The target is the abasic site processing protein from Alphaproteobacteria.

Target sequence: MRWGLPGPPQFGGAPVTNIRNVKSPHWRALLAPAHRCLVPFTAFSEYEDASPKGKKQIRWFAPPGRGVLHFAGIWREWTGDYGSKKEPNAGAHLLFSFLTTEANDLVRPVHAKAMPVVLCTEAEREEWLNAPADRIEEIQSRVLPTEALEIVADDEAAQYVGGYIK

Starting minibinder: MSYLRARFGKDKKGEYFLRVEIVDDDDDDDDIVKYFFDFPLDKKGNPIGEGKEMLKVIANSKKDRELLDRALKKAREYIKKQ

Predicted starting complex, target first:
Amino acid sequence: MRWGLPGPPQFGGAPVTNIRNVKSPHWRALLAPAHRCLVPFTAFSEYEDASPKGKKQIRWFAPPGRGVLHFAGIWREWTGDYGSKKEPNAGAHLLFSFLTTEANDLVRPVHAKAMPVVLCTEAEREEWLNAPADRIEEIQSRVLPTEALEIVADDEAAQYVGGYIK
Amino acid sequence: MSYLRARFGKDKKGEYFLRVEIVDDDDDDDDIVKYFFDFPLDKKGNPIGEGKEMLKVIANSKKDRELLDRALKKAREYIKKQ
Repeated sequence: MRWGLPGPPQFGGAPVTNIRNVKSPHWRALLAPAHRCLVPFTAFSEYEDASPKGKKQIRWFAPPGRGVLHFAGIWREWTGDYGSKKEPNAGAHLLFSFLTTEANDLVRPVHAKAMPVVLCTEAEREEWLNAPADRIEEIQSRVLPTEALEIVADDEAAQYVGGYIK
Repeated sequence: MSYLRARFGKDKKGEYFLRVEIVDDDDDDDDIVKYFFDFPLDKKGNPIGEGKEMLKVIANSKKDRELLDRALKKAREYIKKQ
């Protein structure tokens, strides 16, 4: 059982931070069970498609009980420079991505292009970790029920103390 | 690129938590928080349940582990003063 990877790599191109086309030969070796992981989250964000240019608005999605759900993730070890030319970070790294799928009826009005593949139950998590590679497309295509998430409105739920820790 | 940042506070129930945000800075625009994970804290500022092990999973570098250690220390110090 794999409990997920440390922090996500976030790139605007390559390596890929989101995997949509699971049929691609590019991904075939990384879709094996040994490369699957669970990515824990409390909430995730999407930009509103209707945001004004230069003033992007973000909407947050979280389970109603504020419990932990998981993305269907893929991981690998990778050796190279995971930094920028300004701040190099050469060495061995653990990198991951997660699958995306079609937006469901909750997410689509905010961000129509995609949403993460969300795993809600222990059975779904075990299935993701163990299923043969030929079942990945079916798992990816499942529609997350709209009641599994809610939009977090200007979250009045939290009273922060001080600023970000540096 | 991505990086972690942390902030702590109280939820609606008055329970302390540490929020760890995964931030993407992959273009010329402002930083983008892609997702976060909340770690509930007890009345002494310690992670509850599996939170200790999940912090290790989230931090994949010495820099990130040190950041999270500083964040927990600051949370504990604040809570102790209450």

All structures and binding outcomes here were computed from models of the interface, and none was measured.

The first design was K74D, in the binder's second helix, where the lysine only grazed target I165. The predicted verdict was unchanged binding, so the starting design remained the reference. The aspartate grazed I165 too, and binder R5 settled against target K166 despite their like charges. So marginal a contact probably left room for either charge.

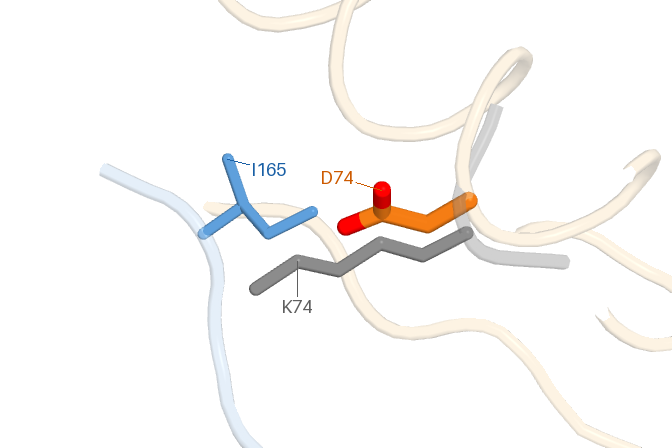
K74D beside target I165, with the old side chain gray, the new one orange and target residues blue. The close-ups each come from a single predicted structure, whose polar contacts are dashed; a bond that most other predictions lack is treated as absent in the text.

Next came F36V, in the binder's third strand. F36 paired its backbone with target T42 and A43 and packed against both, as well as W60. In terms of predicted binding, the substitution left the binder far inferior to the reference. The variant could not be placed reliably on the target. Valine suits a strand, so the likelier problem was losing the broad aromatic ring.

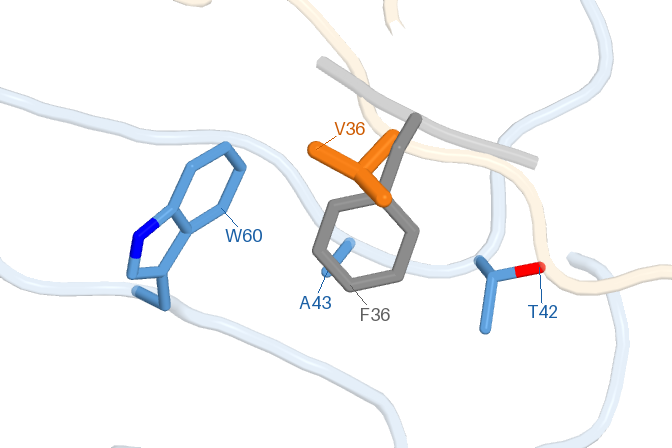
F36V laid onto the earlier design's pose, with target T42, A43 and W60.

R7I+Y35L changed the first and third strands. R7 lay against target Y160 and Y164 and hydrogen-bonded to the G162 backbone, while Y35 packed against target V39, F41, F44 and F71. The pair was modelled as affinity-reducing. I7 kept the tyrosines and added G163 but lost the hydrogen bond, L35 retained only F44 and F71, and the binder shifted. Leucine may have underfilled this hydrophobic patch, though either substitution could have been responsible.

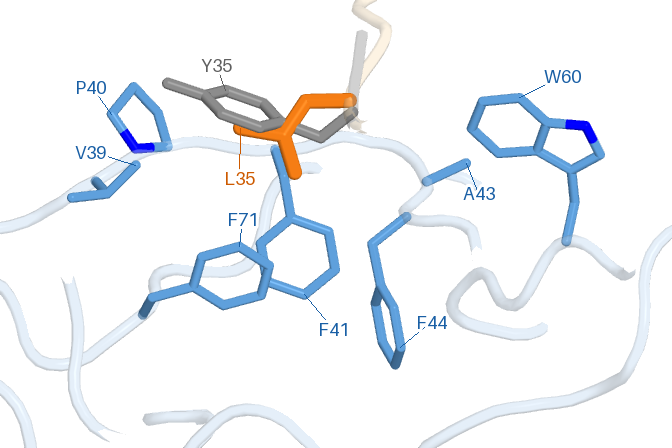
Y35L with target V39, P40, F41, A43, F44, W60 and F71.

K34V+D38E stayed within the third strand, where K34 made backbone hydrogen bonds with target S45, and D38 bonded to and rested on target T42. This design was expected to weaken the complex. V34 preserved the S45 bonds and reached W60, but E38 merely brushed T42 and Y160. The longer acid may have fitted poorly, although losing the lysine could equally have mattered.

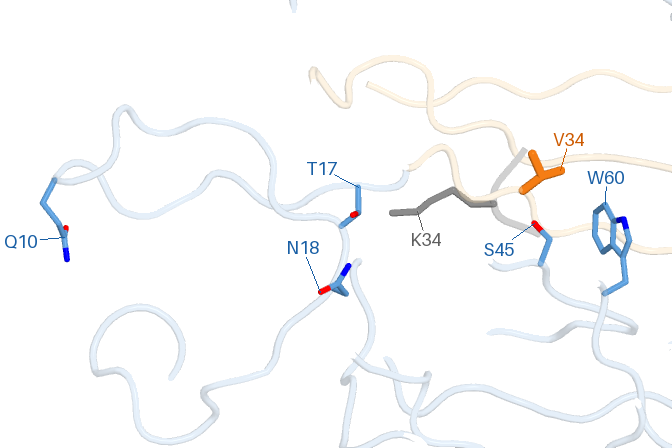
K34V with target Q10, T17, N18, S45 and W60.

F8M+D38L combined another substitution for the aspartate at target T42 with one in the first strand, where F8 paired its backbone with target V161 and packed on its side chain. The changes sharply decreased predicted affinity. No dependable pose emerged, so there were no new contacts to read. Disturbing both strands may have been too much, but their shares could not be separated.

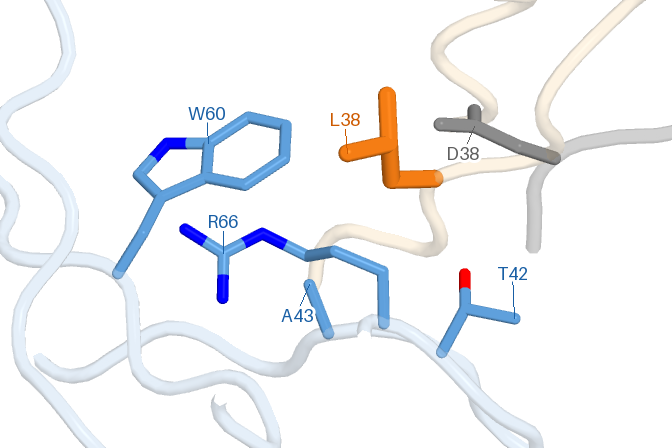
D38L with target T42, A43, W60 and R66.

F36Y+S61E altered the ring lying on target T42, A43 and W60, along with a loop serine that had no lasting target contact. The computed verdict was improved binding, and this design became the reference. Y36 kept the phenylalanine's backbone pairing and packing. E61 lay against target R2, formed a salt bridge with it and hydrogen-bonded to target H93. Those added contacts offered a plausible explanation, but neither substitution was tested alone.

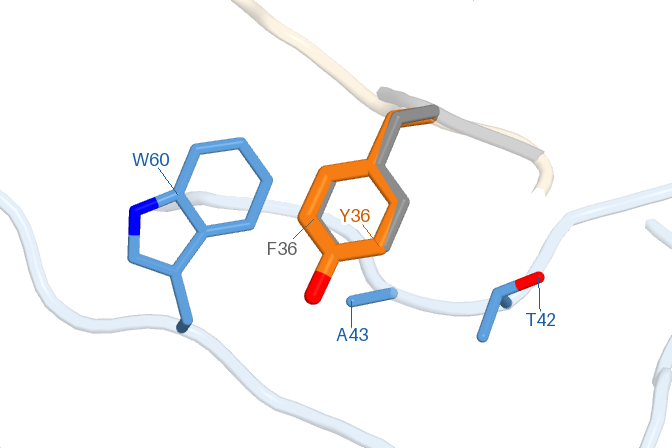
F36Y with target T42, A43 and W60.

E61D+Y78V shortened that glutamate at target R2 and H93 and replaced a second-helix tyrosine resting on target V161. The design was predicted to bind on par with the reference. V78 still packed on V161, whereas D61 only skimmed target M1 and R2. Binder D64 also lost its salt bridge to R2, while binder R19 gained one to target D155. Either that compensated, or the bridges to R2 were worth little.

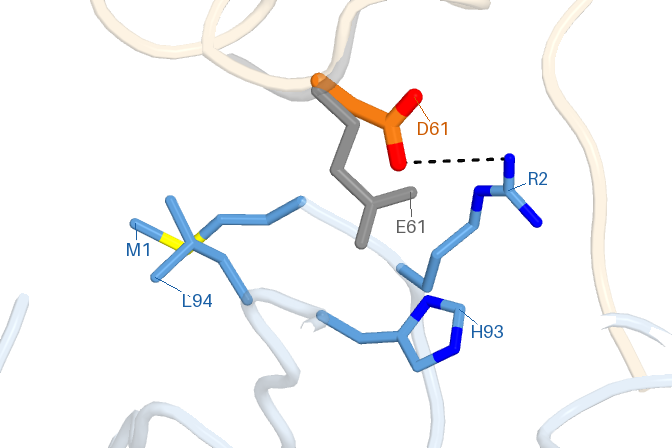
E61D with target M1, R2, H93 and L94.

K34M replaced a lysine that, in this reference, packed on target W3 besides bonding to S45. In the model it was an affinity-reducing change. Methionine kept the W3 packing and the backbone pairing, though the additional hydrogen bond to S45 disappeared. Since valine had kept that bond in a design that also fell behind, the lysine's charge may have been the more relevant loss.

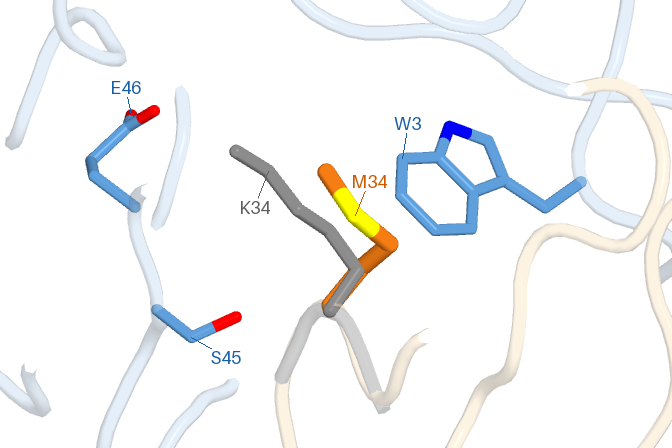
K34M with target W3, S45 and E46.

R7W+E61Y put aromatics in place of the arginine at target Y160, G162 and Y164 and the glutamate at target R2 and H93. The pair was expected to loosen the complex. W7 covered Y160, G163 and Y164 without bonding to G162, and Y61 touched R2 and H93 with neither a salt bridge nor a hydrogen bond. Ring packing apparently did not replace what one or both charged residues had supplied.

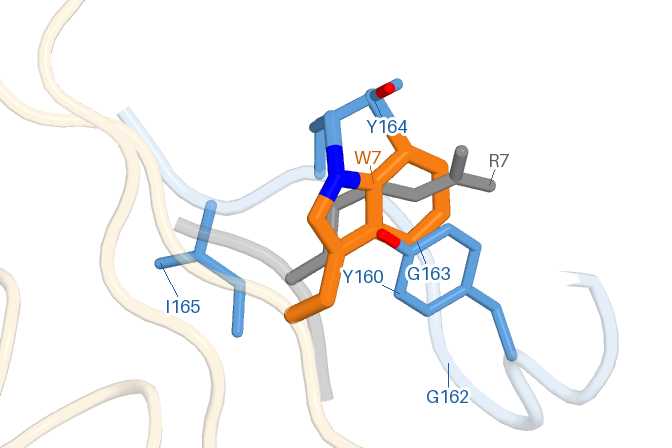
R7W with target Y160, G162, G163, Y164 and I165.

D64S removed a second-helix aspartate that formed a salt bridge with target R2. The change did not appreciably alter predicted affinity, and the reference stayed. Serine just reached target M1, and binder E61 lost its own bridge to R2 as well. This strengthened the suspicion that those bridges were dispensable, perhaps because water competes well for exposed charges.

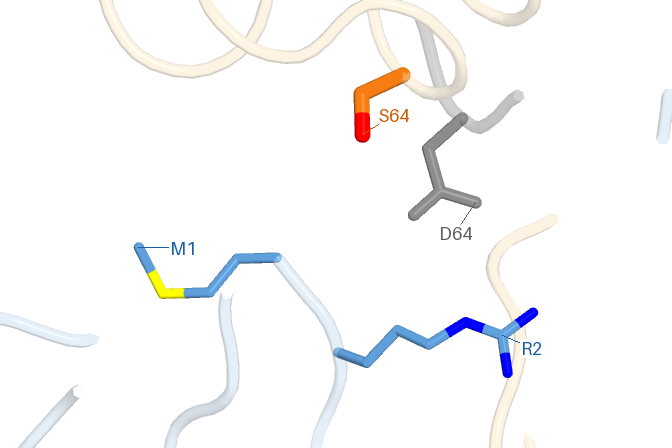
D64S with target M1 and R2.

S2I+K34W changed two residues that packed on target W3. S2, in the first strand, also hydrogen-bonded to the W3 backbone, and K34 paired with target S45. The modelled verdict was reduced binding. I2 still touched W3 but exchanged that hydrogen bond for a backbone bond to target R2, while W34 retained the lysine's contacts. The result fitted a preference for lysine at 34, without ruling out a cost from S2I.

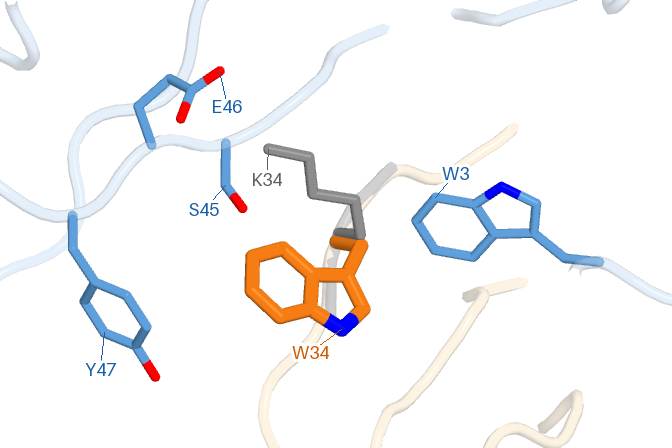
K34W with target W3, S45, E46 and Y47.

E21Q+E61R replaced a second-strand glutamate that packed on and hydrogen-bonded to target Y164, and reversed the charge facing target R2 and H93. For predicted binding, this design was inferior to the reference. Q21 kept the Y164 contacts, but R61 brought positive charge up against R2 and lost H93. Binder R5 also lost its hydrogen bond to Y164. Repulsion was a reasonable suspect, though E21Q could have contributed.

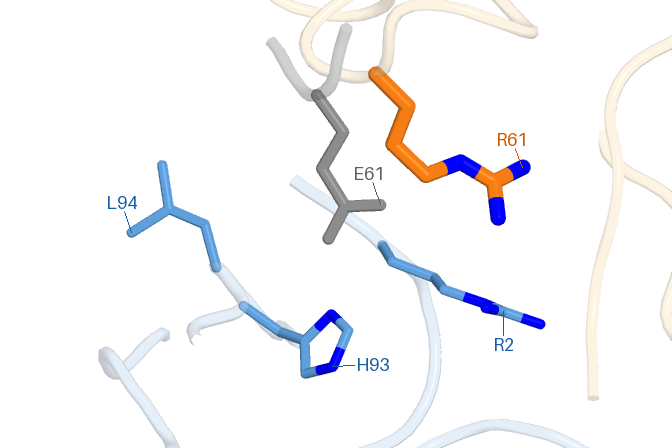
E61R with target R2, H93 and L94.

M54L was a single substitution in the first helix, where methionine made only glancing contact with target V68. It was computed to be affinity-enhancing and joined F36Y+S61E in the new reference. Leucine packed on target P40, and binder S2 gained a backbone hydrogen bond to target R2. The branched, less flexible side chain probably sat more snugly against the nonpolar proline ring.

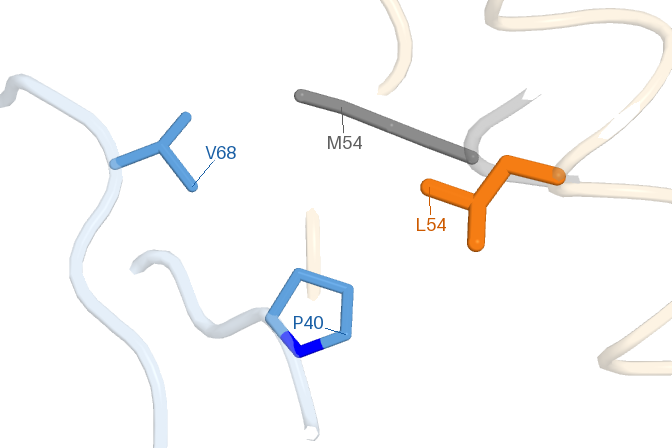
M54L with target P40 and V68.

K34M was then tried on this background, again replacing the lysine at target W3 and S45. It was expected to weaken the complex greatly. Methionine kept the S45 bonds but packed on W60 instead of W3. Farther away, binder I58, N60 and E61 lost interactions with target M1, L94 and H93, respectively. Local contacts did not explain the repeated preference for lysine, though its charge remained a candidate.

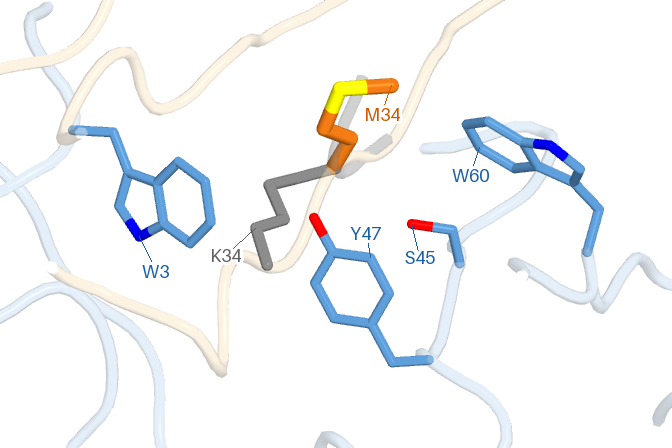
K34M with target W3, S45, Y47 and W60.

R7Q replaced the arginine that now lay across target Y160, G163 and Y164 and bonded to the G162 backbone. The change decreased predicted affinity by a large margin. Glutamine kept both tyrosines and the hydrogen bond, losing only G163, which hardly accounted for the drop. Isoleucine and tryptophan had both reached G163 in designs that also lost ground, so the common factor may have been arginine's long, charged side chain, which interacts well with aromatic rings.

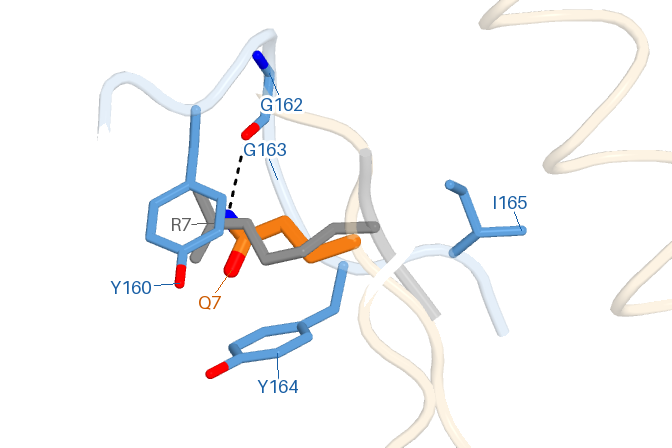
R7Q with target Y160, G162, G163, Y164 and I165.

S2T+I32A altered the serine that bonded to target R2 and W3 and a third-strand isoleucine packed against target Y47 and I58. The predicted verdict was much reduced binding. T2 held on to W3 but lost the R2 bond, and A32 scarcely reached Y47. Interactions with target M1, H93 and L94 were lost elsewhere. Stripping away the isoleucine's hydrophobic bulk seemed the likelier cause, but it was not isolated.

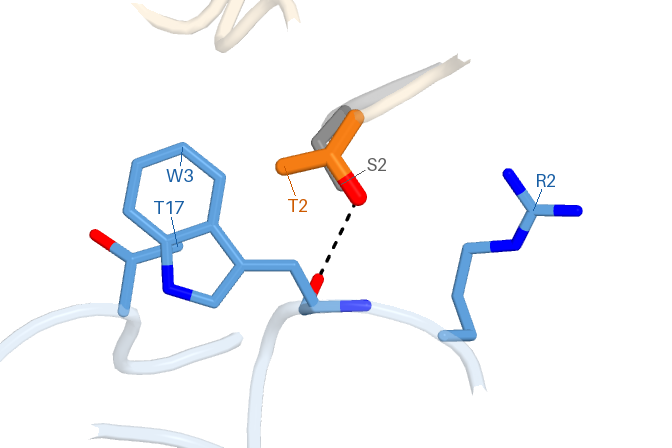
S2T with target R2, W3 and T17.

D24K+Y35F changed a second-strand aspartate with no persistent target contact and the tyrosine now packed against target V39, F44, F71 and F98. In the prediction it was on par with the reference and was not carried forward. K24 reached target W3, and F35 kept the tyrosine's partners while adding W3 and F96. The hydroxyl seemed unnecessary in this greasy patch, and the extra contacts brought no evident net benefit.

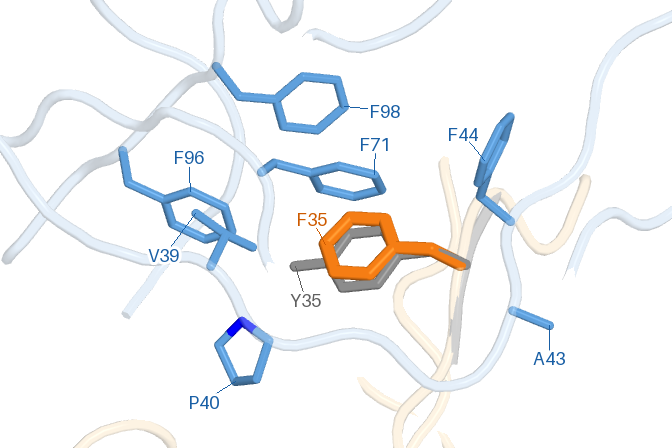
Y35F with target V39, P40, A43, F44, F71, F96 and F98.

F8L replaced the phenylalanine that paired with and packed on target V161. It was modelled as strongly affinity-reducing. Leucine kept both interactions, although binder I58 and E61 lost hydrogen bonds to target M1 and H93. Nothing at position 8 itself explained the size of the drop. Together with F8M+D38L, it suggested that the ring mattered, possibly by supporting the binder's own fold.

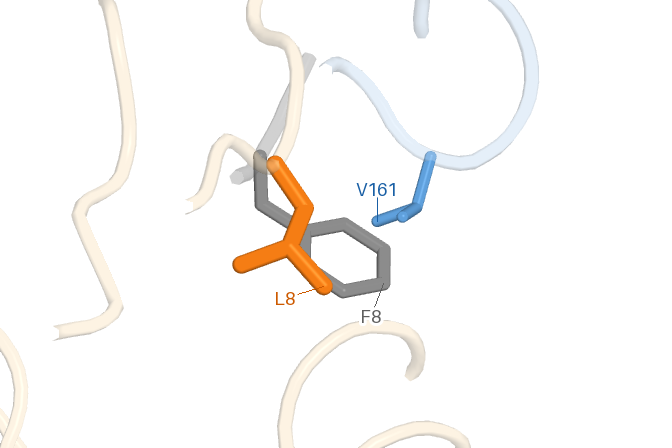
F8L with target V161.

The best design overall carried F36Y+M54L+S61E and was predicted to bind far better than the starting one, with a confidently modelled interface.

Final sequence: MSYLRARFGKDKKGEYFLRVEIVDDDDDDDDIVKYYFDFPLDKKGNPIGEGKELLKVIANEKKDRELLDRALKKAREYIKKQ

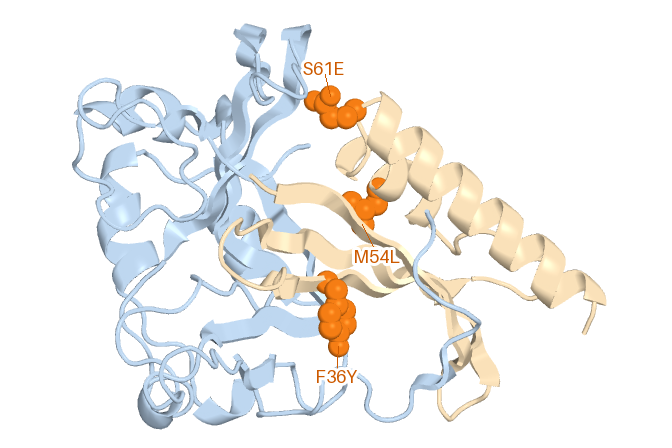
The whole final complex, with the target pale blue, the binder pale orange and side chains that differ from the start as orange spheres.

For this target, the predictions favored a binder that paired its backbone with two stretches: the third strand with target T42, A43 and S45, and the first strand and following loop with target A157 to I165. Pairing alone was not enough. They favored an aromatic at binder position 36 against target W60, phenylalanine at 8 against target V161, arginine at 7 across target Y160 and Y164, and lysine at 34 beside target W3 and S45. Leucine at 54 suited target P40.

On the weaker evidence of paired substitutions, they also favored tyrosine or phenylalanine at 35 in the patch around target F44 and F71, a bulky hydrophobic residue at 32 against target Y47, serine at 2, aspartate at 38 by target T42, and an acid at 61 near target R2. Positions 24, 64, 74 and 78 appeared tolerant of the substitutions tried. The predictions argued against shrinking the aromatic or hydrophobic anchors, replacing R7 or K34 with neutral residues even when the contacts looked similar, and, more tentatively, placing a positive charge against target R2.